# Fitting a minibinder to ubiquitin-conjugating enzyme E2 C

The chemical problem at this site on ubiquitin-conjugating enzyme E2 C is covering two kinds of surface at once. Flexible, greasy methionines on a helix and a phenylalanine on a strand lie beside a loop with acidic side chains and exposed backbone. Here a 63-residue helical minibinder has to accommodate both. Every structure and binding outcome below is computed, with no experimental measurement behind it.

Target sequence: MAQNISPEHSGVDTGKQGANSCAAKHGHAVSKRLQKELMNLMMGTEKGISAFPDGENIFKWIGTITGAANTVYAGQKYRLSLEFPNSYPYAPPAVKFLTPCFHPNVDLAGCICLDILKDKWSALYDVRTILLSIQSLLGEPNNDSPLNAQAAMMWADQAEYKKYLDAFYEKHKDT

Starting binder: PSKLEIAIRQLEEKYGKLTPLVPIAIRMYREGEIDQKTFIIVIRLLGKPYGQDVDEILDDAQN

Structure prediction before any mutation:
């Protein structure tokens, strides 16, 4: 990058602002975007999802998903962390389960295998879309790419799956 | 009443008819959906369009 006008002999001394100024602009714009999303989520009526900033850092949120009534996860509540990059919404947030979740596409560390969080992310998506998509994933796993082989193998027998899932949830829900 | 409850009454009185978001946040707090720390953060964010009165009300509750 050319500082073509470093001619301010007496004056071009105060801090180069390129990268810092650019990062501050992106952070401010992302903060405003996330404030708008918070307002929309609070006004929304989607059952079983909510999300709020986790402390004073608007770039870190805690989401909550309740399993849908027509799934084995019905009524189970899961907390998730969302960490937003400065490039949001052009890059997805990092999303992980904080409440351990027994599911074919969720590992023991809480990592989620979901295409919209990776190579199918779109800048048109938002927190609501992310949480609804994860809620939907709970009832419709992708068995082609399991992160939890035990859960993937057990999925075929829904009665046994639910029995195991309920015990797992009760053991770990207060984490 | 606690300092926070005084602040909540002031927020309801001054802003309850101006935006649905303040009553919604108060309900969420009273019903335990969000804790006090989250409530204060949310109200400060929602109050920016309404000026410094919201910040002053909340600063009194925290001090």
């Amino acid at each position: 990058m050319a500082q073509n006008i470093s001619p301010e002999h007496s004056g071009v001394d105060t801090g180069k602002q390129g990268a810092n100024s650019c990062a501050a602009k992106h952070g401010h714009a992302v903060s405003k975007r996330l404030q708008k999303e918070l307002m929309n989520l609070m006004m929304g009526t989607e059952k079983g999802i909510s999300a709020f900033p986790d402390g004073e850092n608007i770039f870190k949120w805690i989401g909550t998903i309740t399993g849908a009534a027509n799934t084995v996860y019905a009524g189970q509540k899961y907390r998730l962390s969302l960490e937003f990059p400065n490039s949001y919404p052009y890059a997805p947030p990092a999303v992980k389960f904080l409440t351990p979740c027994f599911h074919p596409n969720v590992d023991l560390a809480g990592c989620i295998c979901l295409d919209i969080l990776k190579d199918k992310w779109s800048a048109l998506y938002d927190v609501r879309t992310i949480l609804l998509s994860i809620q939907s994933l709970l009832g419709e796993p992708n068995n082609d790419s399991p992160l939890n082989a035990q859960a993937a193998m057990m999925w075929a027998d829904q009665a046994e799956y639910k029995k195991y899932l309920d015990a797992f949830y009760e053991k770990h829900k207060d984490t | 009443p606690s300092k926070l409850e005084i602040a909540i009454r002031q927020l309801e009185e001054k802003y309850g008819k101006l935006t649905p978001l303040v009553p919604i946040a108060i309900r969420m707090y009273r019903e335990g959906e969000i804790d006090q720390k989250t409530f204060i953060i949310v109200i400060r964010l929602l109050g920016k369009p309404y000026g410094q009165d919201v910040d002053e009300i909340l600063d009194d509750a925290q001090n």

A script chooses the changes, which are always in the binder. Each variant is built on and compared with the working design, meaning the best so far.

## 1. p.Ile41Asn/p.Lys48His

Both positions are in binder helix 3, where Ile41 rests against target Gly55 and Lys48 grazes target Gln35.

The variant is predicted to associate less readily, so the starting sequence remains the working design. Asn41 keeps the contact with target Gly55 and hydrogen-bonds to its backbone, His48 has no steady partner, and binder Leu45 picks up target Pro53. The new bond may not repay the cost of stripping water from an amide, or the lysine may be missed.

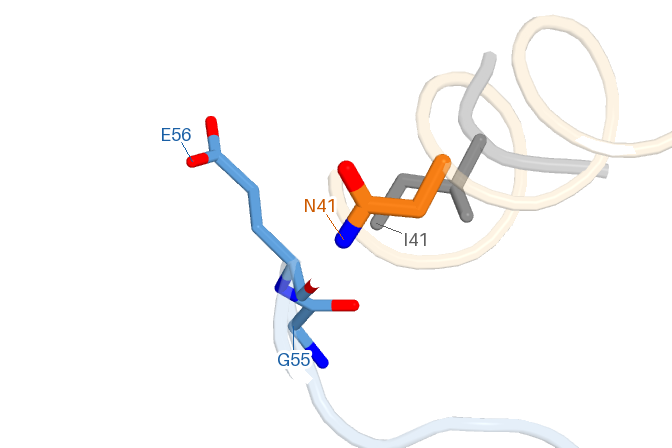
Binder p.Ile41Asn near target Gly55 and Glu56, with the old side chain gray, the new one orange and target residues blue. Dashes in these pictures mark polar contacts in a single prediction; some don't hold up in repeat predictions, and the text doesn't count them.

## 2. p.Thr38Phe/p.Leu45Val

In binder helix 3, Thr38 lies against target Phe52, while Leu45 reaches target Gln35 and Ile58.

The pair appears highly detrimental to predicted binding and is dropped. No reliable bound arrangement emerges, so there are no new contacts to read. Phenylalanine may crowd the target strand, while the shorter valine may leave a gap.

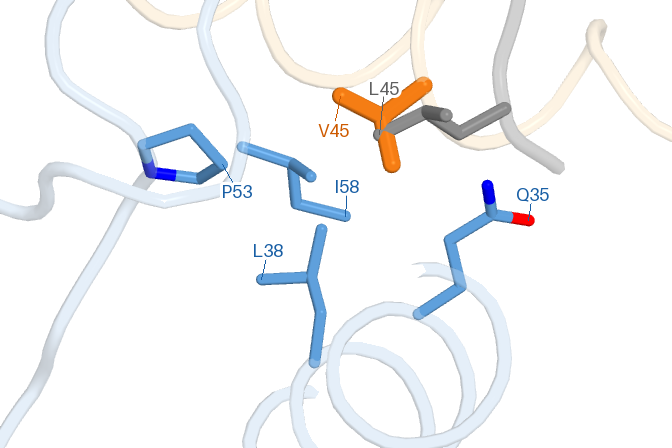
Binder p.Leu45Val with target Gln35, Leu38, Pro53 and Ile58.

## 3. p.Leu21Tyr/p.Thr38Tyr/p.Ile41Val

Leu21, in binder helix 2, meets target Met39 and Met43. On binder helix 3, Thr38 touches target Phe52 and Ile41 touches target Gly55.

With these changes in place, the binder is expected to bind far worse, and none is kept. Its placement becomes uncertain. Two bulky rings with polar tips could be hard to fit where smaller side chains sat.

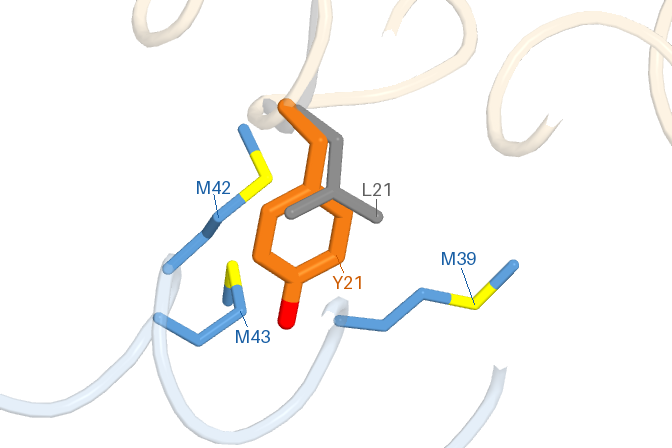
Binder p.Leu21Tyr, overlaid on the working design's pose, with target Met39, Met42 and Met43.

## 4. p.Pro20Arg/p.Ile24Tyr/p.Thr38Ser

In binder helix 2, Pro20 sits against target Met43, and Ile24 brushes target Met42 and Met43. Binder Thr38 contacts target Phe52.

The computed call is far worse, with no dependable docking, so the working design stands. Charge and bulk probably suit the methionine patch poorly, though losing threonine's methyl group could also matter.

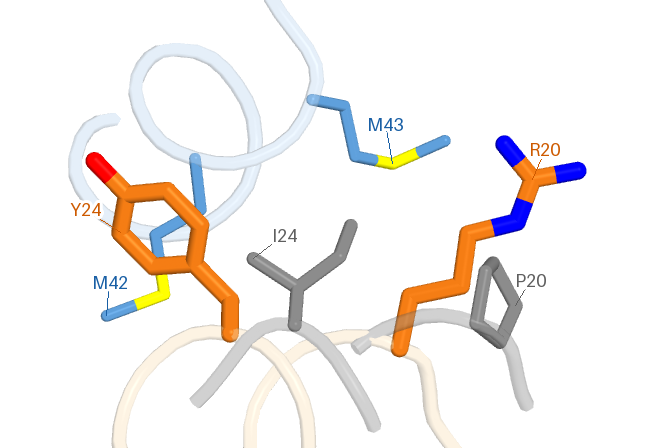
Binder p.Pro20Arg/p.Ile24Tyr beside target Met42 and Met43.

## 5. p.Pro20Tyr/p.Lys37Thr

Binder Pro20 leans on target Met43, and Lys37, in binder helix 3, just reaches target Gly55.

These changes make the modelled binding much worse and are discarded. The complex is too uncertain to inspect. As with arginine, a large side chain may not fit where compact proline does, but the threonine's effect cannot be separated out.

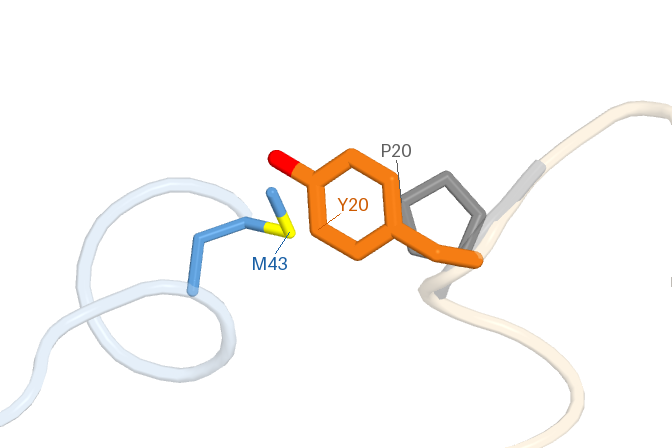
Binder p.Pro20Tyr, overlaid on the working design's pose, near target Met43.

## 6. p.Lys17Leu/p.Lys48Arg/p.Asp55Glu

Binder Lys17 (helix 1) and Asp55 (helix 4) have no lasting target contact. Binder Lys48 skims target Gln35.

This variant is predicted to associate less readily than the working design and is set aside. Leu17 and Glu55 stay off the interface, and Arg48 lightly touches target Ser31 and Gln35. Binder Arg44 gains a salt bridge to target Glu56, and binder Leu45 meets target Pro53. These added contacts do not explain the loss.

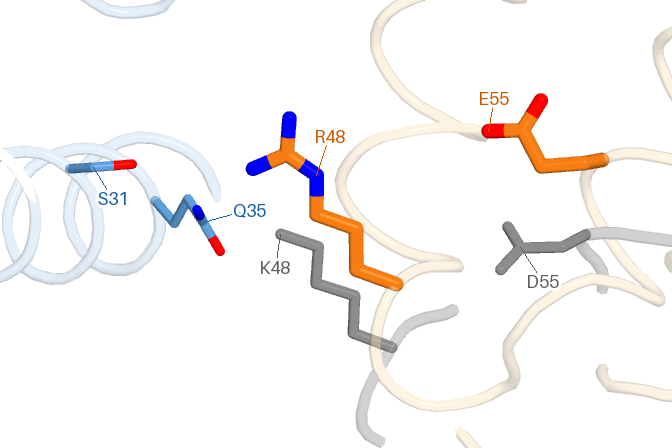
Binder p.Lys48Arg/p.Asp55Glu, shown with target Ser31 and Gln35.

## 7. p.Ala25Val/p.Ile34Trp

Ala25, in binder helix 2, makes glancing contact with target Met42. Ile34, in the following binder loop, rests on target Phe52.

The combination appears severely detrimental in the prediction and is not kept. No trustworthy binding geometry is found. Both side chains grow, which might push the binder off the target or disturb its own helix packing.

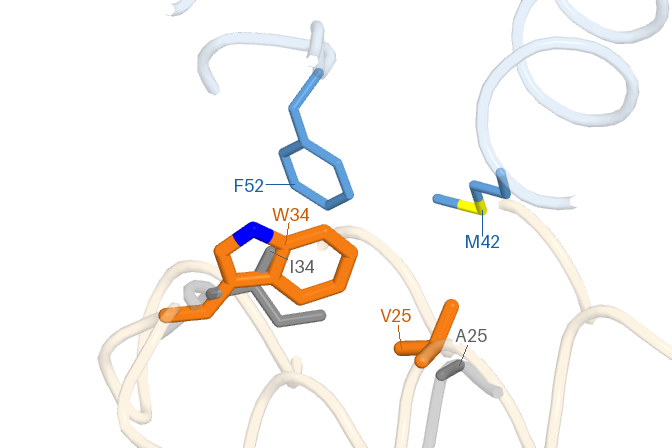
Binder p.Ala25Val/p.Ile34Trp with target Met42 and Phe52.

## 8. p.Leu21Trp/p.Ala25Phe

These positions are a turn apart in binder helix 2. Leu21 covers target Met39 and Met43, and Ala25 grazes target Met42.

With both rings in place, the binder is predicted to bind far worse, so the working design is unchanged. It finds no convincing position on the target. Methionine often pairs well with aromatics, so space is the likelier problem.

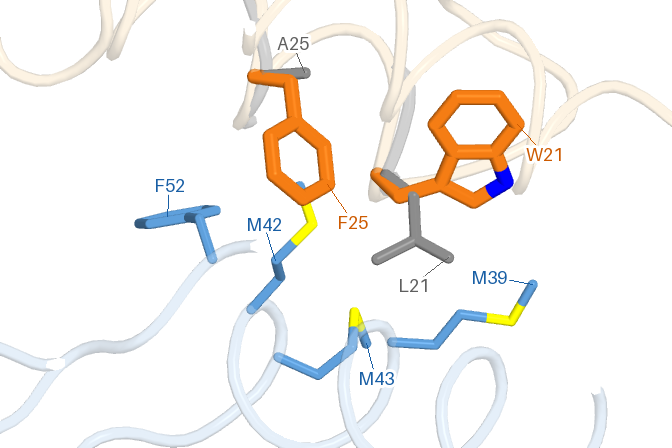
Binder p.Leu21Trp/p.Ala25Phe, overlaid on the working design's pose, with target Met39, Met42, Met43 and Phe52.

## 9. p.Ala25Gln/p.Thr38Ser

Binder Ala25 is just within reach of target Met42, and binder Thr38 lies against target Phe52.

The predicted call is much worse, and the pair is dropped. The bound arrangement is again unreliable. Glutamine may force a polar group into a tight, greasy space, while serine offers less packing surface than threonine.

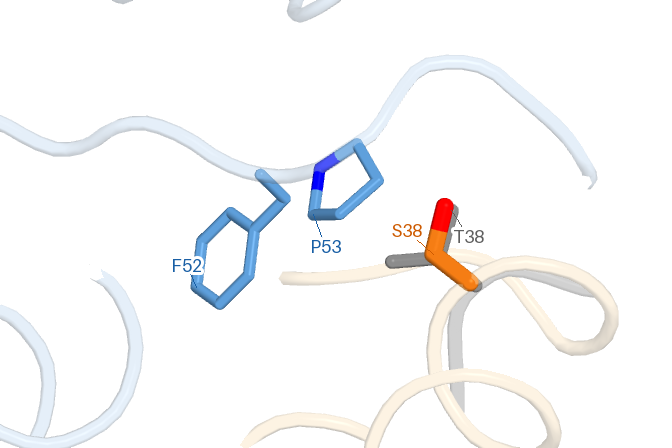
Binder p.Thr38Ser, overlaid on the working design's pose, beside target Phe52 and Pro53.

## 10. p.Lys37Gln/p.Ile41His/p.Lys48Thr

Along binder helix 3, Lys37 brushes target Gly55, Ile41 presses on that glycine, and Lys48 grazes target Gln35.

The changes make predicted binding far worse and are not carried forward. Without a credible complex, the reason is a guess: removing two positive charges may weaken attraction to the acidic target loop, or histidine may fit it badly.

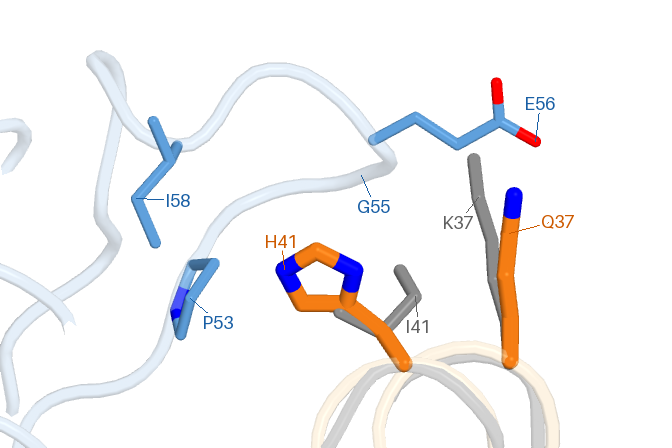
Binder p.Lys37Gln/p.Ile41His, overlaid on the working design's pose, with target Pro53, Gly55, Glu56 and Ile58.

## 11. p.Ala25Phe/p.Leu45His

Binder Ala25 lightly touches target Met42, while binder Leu45 spans target Gln35 and Ile58.

The variant is expected to associate far less readily and is discarded. Its docking is unresolved. Valine, glutamine and phenylalanine at binder position 25 all accompany large losses, suggesting little room there, although swapping leucine for polar histidine could be costly too.

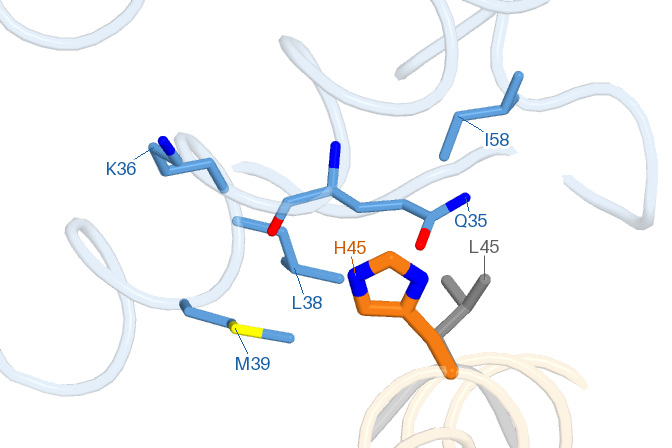
Binder p.Leu45His, overlaid on the working design's pose, with target Gln35, Leu38, Met39 and Ile58.

## 12. p.Leu21Met/p.Ile24Phe

In binder helix 2, Leu21 contacts target Met39 and Met43, and Ile24 skims target Met42 and Met43.

The pair appears detrimental to modelled binding, so the starting sequence stays. Binder Met21 reaches all three methionines and binder Leu46 gains target Leu38, but Phe24 only grazes target Met42. Ordering a flexible methionine may cost more than its reach returns, or the ring may fit awkwardly.

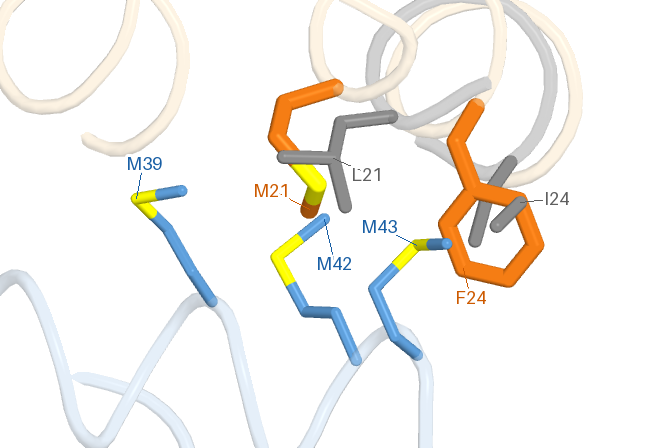
Binder p.Leu21Met/p.Ile24Phe with target Met39, Met42 and Met43.

## 13. p.Gln36Ala/p.Leu46Phe

In binder helix 3, Gln36 has no steady target partner, and Leu46 rests on target Met39.

With these changes in place, the binder is predicted to bind better and becomes the working design. Phe46 spreads across target Leu38, Met39 and Met42, while Ala36 remains off the interface. Wider hydrophobic coverage is a plausible reason, but alanine may also help by favoring the helix.

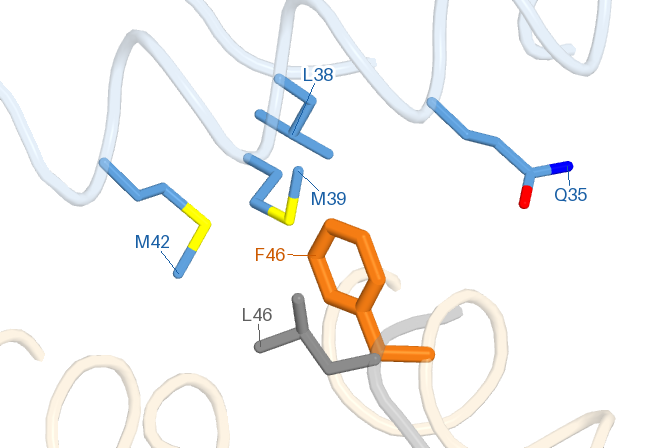
Binder p.Leu46Phe with target Gln35, Leu38, Met39 and Met42.

## 14. p.Ile41Thr/p.Phe46Val

Binder Ile41 sits on target Gly55, and the newly adopted Phe46 covers target Leu38, Met39 and Met42.

The computed call is worse, so variant 13 remains the working design. Thr41 still touches target Gly55, but Val46 only brushes target Met39 and Met42. Hydrophobic packing seems to be lost with nothing to compensate.

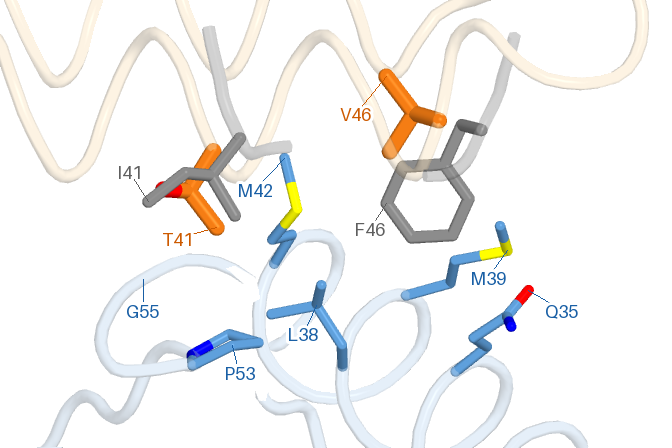
Binder p.Ile41Thr/p.Phe46Val with target Leu38, Met39, Met42, Pro53 and Gly55.

## 15. p.Met28His/p.Ile41Thr/p.Phe46Ile

Met28, in binder helix 2, bridges target Met42 and Phe52. Binder Ile41 meets target Gly55, and binder Phe46 lies across target Leu38, Met39 and Met42.

Together the changes improve predicted binding, and all three enter the working design. His28 keeps only target Phe52, and Ile46 just grazes target Met39 and Met42. Thr41, however, sits against target Gly55 and Glu56 and hydrogen-bonds to the glycine's backbone.

Unchanged residues also shift their contacts. Binder Thr38 now hydrogen-bonds to the backbone of target Pro53 and Gly55, and binder Glu33 to target Ser50, while binder Thr38 and Val42 lose their packing against target Phe52. The binder seems to reseat, trading greasy contact for hydrogen bonds. Variant 14 has Thr41 without this network, so threonine alone is apparently not enough.

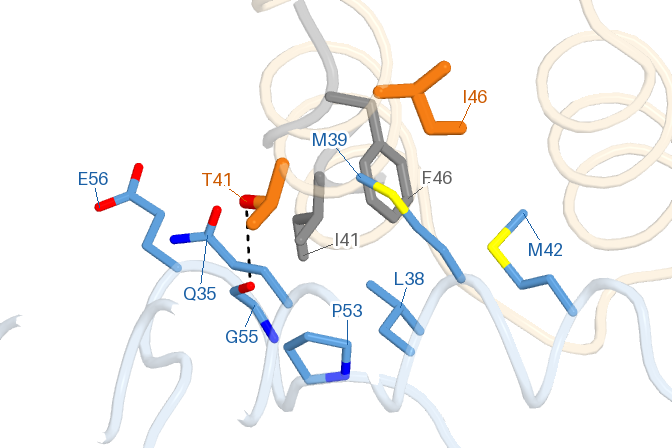
Binder p.Ile41Thr/p.Phe46Ile with target Met39, Met42, Pro53, Gly55 and Glu56.

## 16. p.Glu33Arg/p.Ile34Met/p.Leu45Pro

Binder loop residues Glu33 and Ile34 both touch target Phe52, and Glu33 also hydrogen-bonds to target Ser50. Binder Leu45 leans on target Gln35.

The variant is predicted to associate far less readily and is dropped. No reliable complex emerges. Proline lacks the backbone NH that a helix uses, so disruption of binder helix 3 is a likely cause, though the loop changes may contribute.

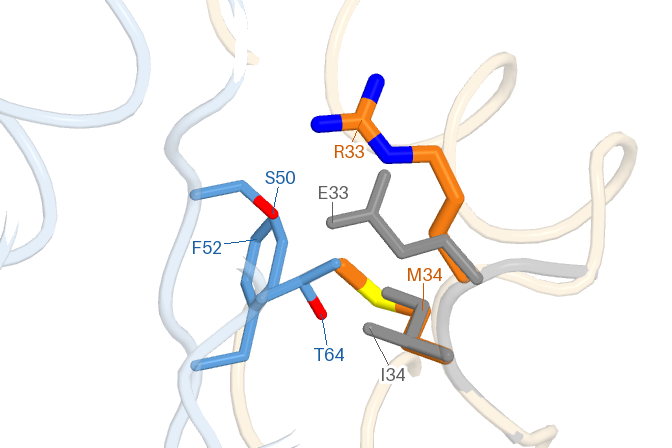
Binder p.Glu33Arg/p.Ile34Met, overlaid on the working design's pose, with target Ser50, Phe52 and Thr64.

## 17. p.His28Tyr/p.Tyr50Val

Binder His28 lies against target Phe52. Tyr50, in a binder loop, has no consistent target contact.

The pair appears detrimental to computed binding, so variant 15 stays. Tyr28 retains target Phe52, and Val50 remains uninvolved. Binder Glu33 exchanges its hydrogen bond to target Ser50 for a salt bridge to target Lys77. The larger ring may nudge this edge out of place, or Tyr50 may support the binder's fold.

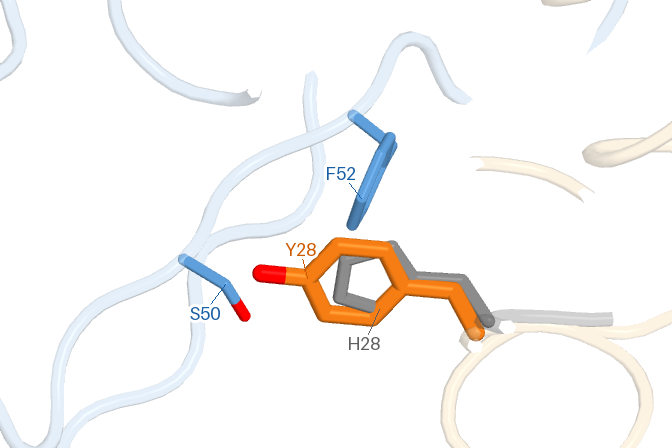
Binder p.His28Tyr beside target Ser50 and Phe52.

## 18. p.Ile43Met/p.Glu56Asp

Neither binder Ile43 (helix 3) nor binder Glu56 (helix 4) steadily touches the target.

The changes make the binder bind better in the prediction, and both are kept. Neither new side chain has a steady target partner, so direct contacts do not explain the gain. An adjustment within the binder's fold is possible.

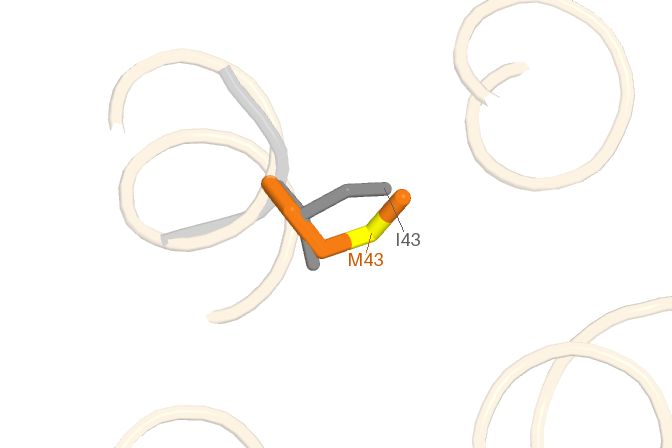
Binder p.Ile43Met, with no target residue close enough to draw.

## What this target wants from a binder

Variant 18 is the best overall, carrying p.Met28His/p.Gln36Ala/p.Ile41Thr/p.Ile43Met/p.Leu46Ile/p.Glu56Asp. It is predicted to bind far better than the start, with a confidently modelled interface.

Final binder: PSKLEIAIRQLEEKYGKLTPLVPIAIRHYREGEIDAKTFITVMRLIGKPYGQDVDDILDDAQN

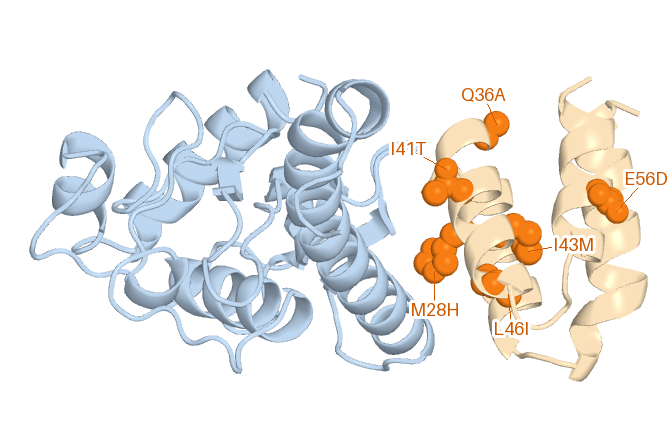
The final complex, with the target pale blue, the binder pale orange and side chains that differ from the start as orange spheres.

Against the target helix, the predictions favor mostly moderate-sized hydrophobic side chains. Binder Pro20, Leu21, Ile24, Val42 and Ile46 together cover target Leu38, Met39, Met42 and Met43. Binder position 46 depends on context, since phenylalanine and isoleucine each appear in an improvement. At target Gln35, binder Leu45 supplies packing and binder Lys48 a hydrogen bond.

At the target strand and loop, the predictions favor packing combined with short hydroxyl-bearing side chains. Binder His28 and Ile34 meet target Phe52, and binder Lys37 rests on target Gly55. Binder Thr38 hydrogen-bonds to the backbone of target Pro53 and Gly55, and binder Thr41 to that same glycine.

They disfavor variants that enlarge binder Pro20 or Ala25, put aromatics at binder positions 21 or 24, or replace binder Ile34, Thr38, Leu45 or Lys48. Those changes always come with others, so each warning reflects a pattern with no isolated cause. An extra hydrogen bond or salt bridge is no guarantee either, as several variants gain one and are still predicted to bind worse.